User: The target is transcription termination/antitermination protein NusG from Eubacteriales.

Target sequence: MDKDSAWYALFVKTGEENKVKERLDFRFGGEPAVMIPKKIIKERKNGVWHRRIRNLFPGYIFIHGVLDEHVYMKLKRVPGLYKLLCTDREPVQIPPREIEVFSHLFDDEDTIQESDILMEGDRIVIVNGPLTSLQGRILKINKRKGRARVLLEFLGEERVIDLGVNIIEPAK

Starting minibinder: DDEKWANFLRYKKKLGELLEESGGDEEIEEAISEFLEDAEDNDDAEYVRERFESLVHFIRLFIRRRRRRR

Modelled complex:
Amino acid sequence: MDKDSAWYALFVKTGEENKVKERLDFRFGGEPAVMIPKKIIKERKNGVWHRRIRNLFPGYIFIHGVLDEHVYMKLKRVPGLYKLLCTDREPVQIPPREIEVFSHLFDDEDTIQESDILMEGDRIVIVNGPLTSLQGRILKINKRKGRARVLLEFLGEERVIDLGVNIIEPAK
Amino acid sequence: DDEKWANFLRYKKKLGELLEESGGDEEIEEAISEFLEDAEDNDDAEYVRERFESLVHFIRLFIRRRRRRR
């Protein structure tokens, strides 16, 4: 039952997203729920591929729940939190349209996994993974780095985000 | 190296302009200072760029929100 629940973005000290989440979880008992949006990429270092987990929007964390004045006043006292955006004393929600898009991207660990891409000449086919929900928003594929550059709307503005891809060979 | 330094200077210039537009907000100034200190010595250029873009995104939203409250 989430009629009064909404999603909000907090801007925090970069690098302290996990610490701020721990502080929020301790003070609020998991309500509002705190999510650090993440993505998987691979990096090639000295000829070897390494899996990396990166924050999707560095410096931002998401919260989900009822954000009344009591919760808001307690949030302001959390170390590492820089700002919660407000308009006319009302916290700015992440628009539900944006949340709907995100809901198709994240797994159960708040992470956007790599997508499997088949490339045949100039054709790009998304075989599997979160990019299946982002067709039409893919700007560029960097085959060498294993990246897809995509447009995601966040807080009413488009962000250019690199997401991880695996380039798979045709079965033949 | 020269590319890292050129990017750093570009980031610093842009963030300085945004800080002025924000009215010199203290928390924004602190966030900018933190970013620039890390970016100057950070070799992960892709992540530094992503951090820069998030910071710019946040500051622009802050500025836009203040203008609407007028």

Advisor: All structures and outcomes here are computed predictions, not measurements.

User: Does the D1S, E27L, E30Q variant represent an improvement in binding?

Advisor: No; predicted binding is neither better nor worse, so the starting design remains the reference. E27L gives up a salt bridge with target K83 but packs against K83 and L84. E30Q loses contact with target Y82, and position 1 has no stable partner either way.

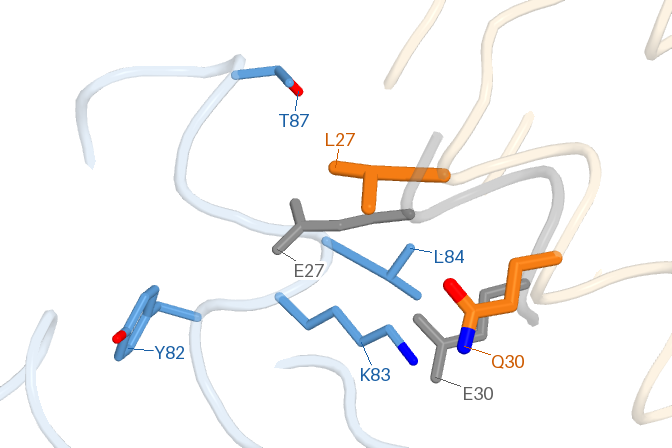
E27L and E30Q near target Y82, K83 and L84, with old side chains gray, new ones orange and target residues blue. Each close-up shows one of several predicted models, with close polar atoms joined by dashes; a bond that most other predictions lack is treated as absent in the text.

User: Do R51A and L61V bring about stronger binding than the reference's?

Advisor: Yes, stronger binding is predicted, and both carry forward. A51 keeps target T14 but loses P58, while V61 keeps target L155 and eases off L85 and E157. Elsewhere, binder D38 gains a salt bridge with target K13. Smaller side chains may let the helices settle better, though neither substitution can be credited alone.

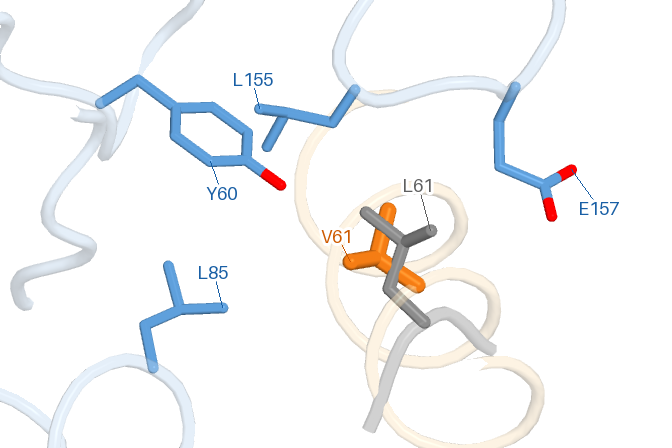
L61V among target Y60, L85, L155 and E157.

User: How would D25Q and E50F change the interaction?

Advisor: They would greatly weaken it, according to the prediction. D25 only grazes target L84, but E50 forms a salt bridge with target K39, which phenylalanine cannot do. That loss is a plausible cause, although the variant cannot be placed reliably enough to read its contacts.

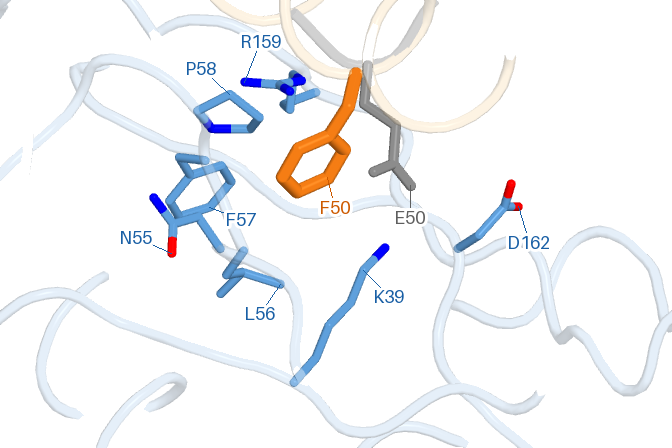
E50F laid onto the earlier pose, near target K39, P58, R159 and D162.

User: Is the E27L, D38G, R60I variant an improvement?

Advisor: No; modelled binding is about the same. L27 retains packing against target K83 but loses hydrogen bonds to the target backbone, and D38G removes the salt bridge with target K13. Binder I60 packs more closely against target E157 than arginine does, which may compensate.

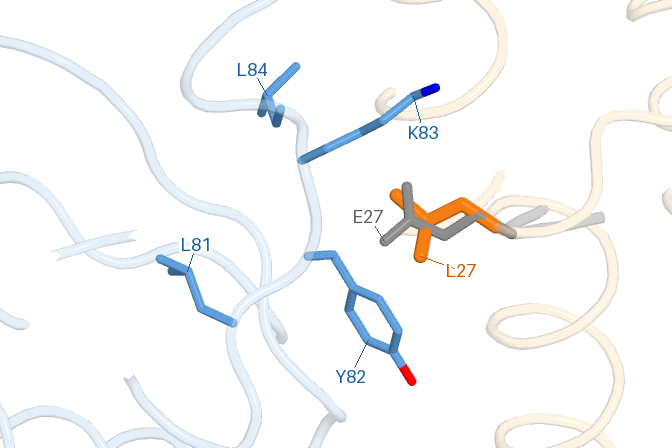
E27L beside target Y82, K83 and L84.

User: Do S54I and R64W produce stronger binding?

Advisor: No, predicted binding weakens sharply, and the binder's placement becomes uncertain. In the reference, S54 hydrogen-bonds to target R159 and the P58 backbone, while R64 forms a salt bridge with target E157. The bulky, hydrophobic replacements cannot reproduce those bonds, so either could be responsible.

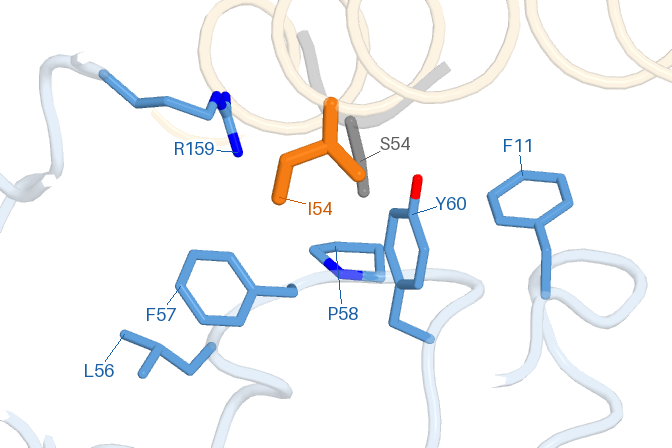
S54I near target F11, P58, Y60 and R159.

User: How would E30D and E50D affect the interaction?

Advisor: They would be expected to weaken it. Position 30 goes from no stable contact to brushing target K83. D50 still meets target P58, but loses the K39 salt bridge and the backbone hydrogen bond to R159. Aspartate keeps the charge on a shorter side chain, suggesting that reach matters here.

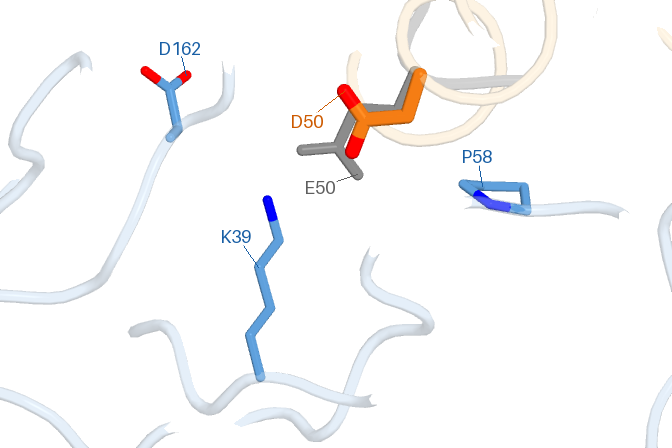
E50D with target K39, P58 and D162.

User: Does the A31W, E50V variant improve binding?

Advisor: No, it is a large predicted regression. A31 touches only target Y82, whereas W31 also reaches F11 and K83. V50 keeps target P58 but loses K39 and R159. Tryptophan may disturb the fit, but the three unfavorable replacements of binder E50 suggest that glutamate matters, even though each comes with a second substitution.

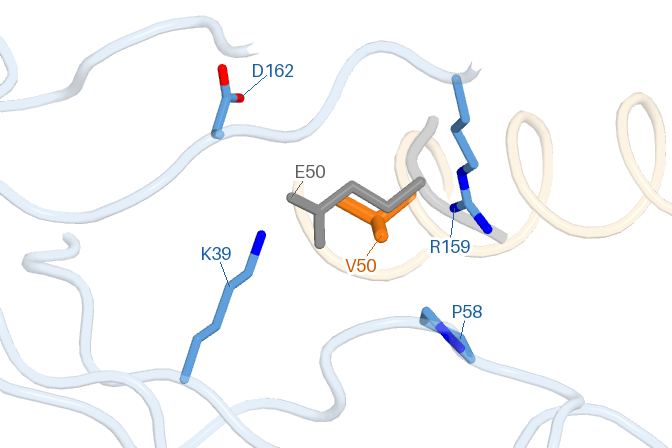
E50V with target K39, P58, R159 and D162.

User: Do E34D, F62E and R65L bring about stronger binding?

Advisor: Yes, the computed binding is stronger, and all three join the reference. F62E trades packing against target L84 for packing and a salt bridge with K83. R65L gives up a salt bridge with target D88 but stays against V92, a suitable nonpolar partner. D34 preserves contact with target K13 and the hydrogen bond to Y82. The new charge pair may help, but this step does not isolate it.

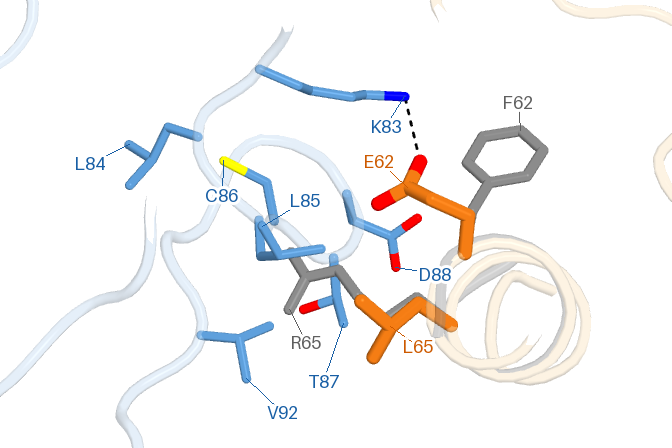
R65L and F62E near target K83, L84, D88 and V92.

User: How would E27L and A31I change the interaction?

Advisor: They would weaken it considerably in the prediction. In the reference, A31 rests on target Y82, and E27 grazes Y82 and K83. Neither replacement holds a contact. Binder D34 also loses its partners, while binder W5 and F8 move onto target Y82, suggesting a shifted binding arrangement.

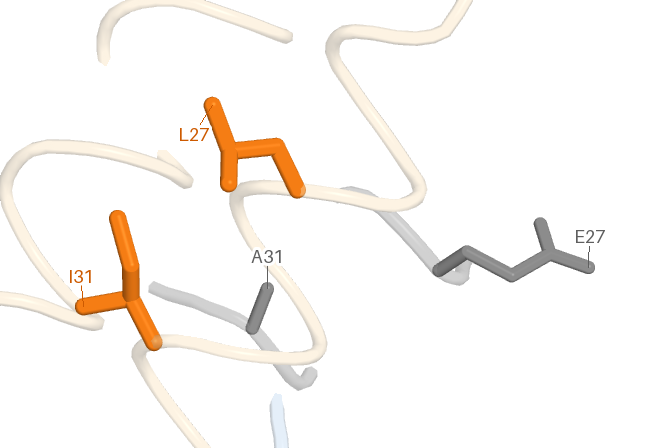
A31I and E27L, with the old binder laid onto the new pose and no target residue close enough to draw.

User: Is the E27W, A51L, F58L variant an improvement?

Advisor: No, a regression is predicted. Light contacts become fuller ones, W27 with target Y82 and K83, and L51 with target T14 and P58. L58 keeps target F11 and L85 and adds packing against Y60, but loses K83. Binder D34, S54 and E62 each lose packing, so the added bulk or the missing ring at 58 may unsettle the fit.

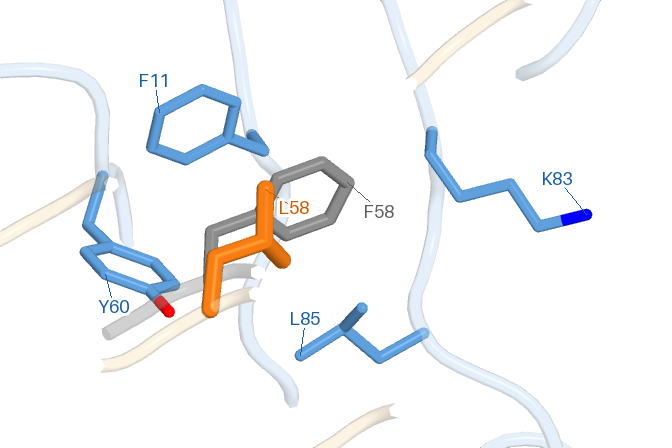
F58L among target F11, Y60, K83 and L85.

User: Do E26P and D38R strengthen binding?

Advisor: No; predicted binding matches the reference. Position 26 has no lasting contact before or after. Where D38 only skims target K13 and T14, R38 packs against both and hydrogen-bonds to the T14 backbone. Its positive charge sits near K13, however, which may offset the gain.

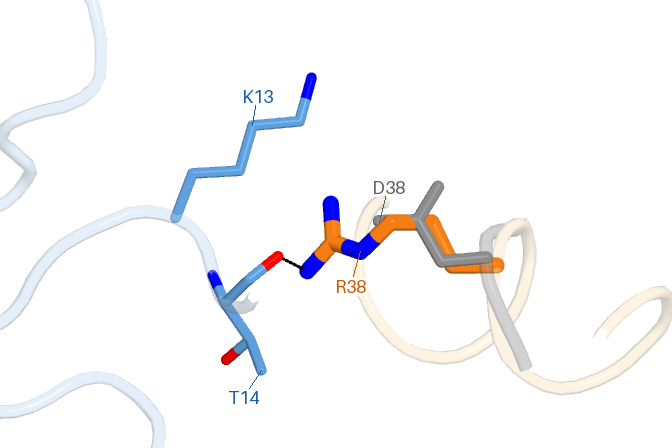
D38R beside target K13 and T14.

User: How would D38R with Y47I change the interaction?

Advisor: They likely wouldn't change it, going by the prediction. R38 again bonds to the backbone of target T14. Y47I gives up packing against target T14 and P58 and only brushes R54, while binder D44 loses its salt bridge with that arginine. Gains and losses may balance, or both may be minor.

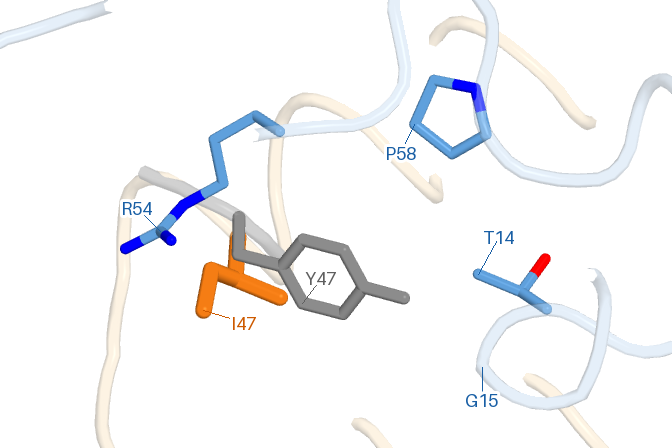
Y47I near target T14, R54 and P58.

User: Does the E27L, Y47I variant represent an improvement?

Advisor: No; computed binding is neither better nor worse. L27 lies more closely against target Y82 and K83 than glutamate does, and Y47I exchanges target T14 and P58 for R54. The tyrosine ring appears dispensable.

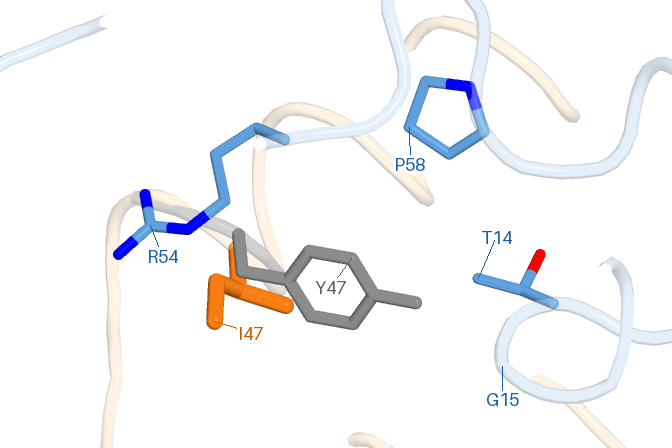
Y47I with target T14, G15, R54 and P58.

User: Do E27L, A31I and Y47I together give stronger binding?

Advisor: No, predicted binding is much weaker. I47 again meets target R54, but positions 27 and 31 lose touch with the target, as does binder D34. Binder W5, F8 and L9 take over target Y82, echoing the earlier shift with E27L and A31I.

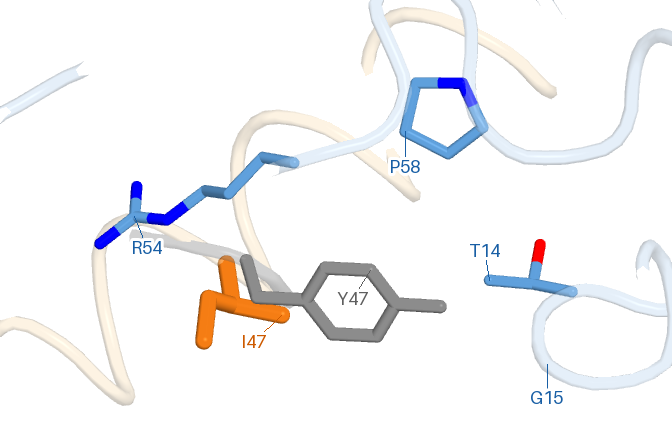
Y47I shown against target T14, R54 and P58.

User: How would just A31I and Y47I change the interaction?

Advisor: They are predicted to leave it about the same. I31 rests on target Y82 as alanine does, I47 leaves target T14 and P58 to graze R54, and binder E27 gains a salt bridge with target K83. Alongside Y47I, then, E27L and A31I are tolerated separately but not together. Perhaps E27 holds helix 2 in place when position 31 grows to isoleucine.

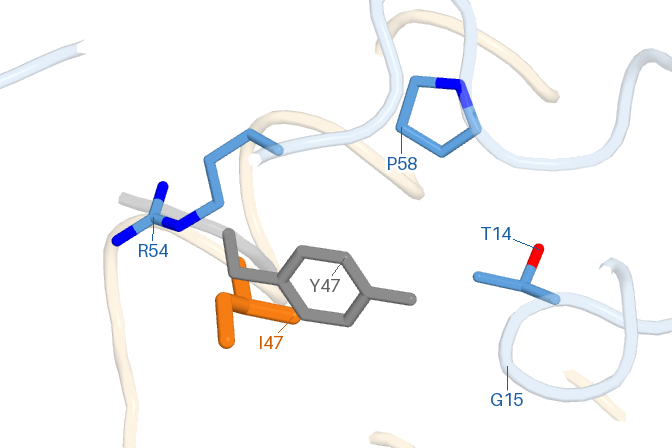
Y47I and target residues T14, G15, R54 and P58.

User: Which design is best overall?

Advisor: The one carrying E34D, R51A, L61V, F62E and R65L, which is predicted to bind better than the start.

Final sequence: DDEKWANFLRYKKKLGELLEESGGDEEIEEAISDFLEDAEDNDDAEYVREAFESLVHFIRVEIRLRRRRR

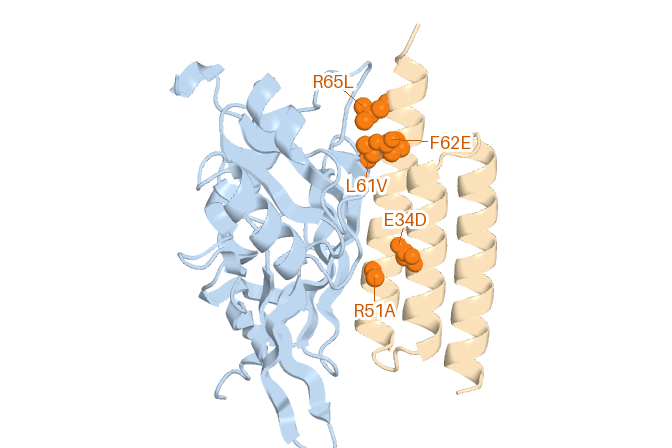
The final complex, with the target pale blue, the binder pale orange and side chains that differ from the start as orange spheres.

User: What does this target want from a binder?

Advisor: The predictions favor an interface carried mainly by helix 3. Nonpolar L55, F58 and V61 cover target F11, L85 and L155, H57 hydrogen-bonds to target Y60, and L65 meets target V92. The roles of binder L55 and H57 rest on contacts alone.

Around that core, they favor matched polar groups: glutamate at 50 to reach target K39, small polar S54 beside target P58 and R159, glutamate at 62 for target K83, and arginine at 64 for target E157. Alanine suits 51, and on helix 2, small A31 and acidic D34 suit target Y82.

They disfavor combining E27L with A31I. Replacing E50, putting hydrophobic bulk at 54 and 64, and enlarging 27 and 51 while removing the F58 ring also look best avoided, though that evidence comes from grouped substitutions.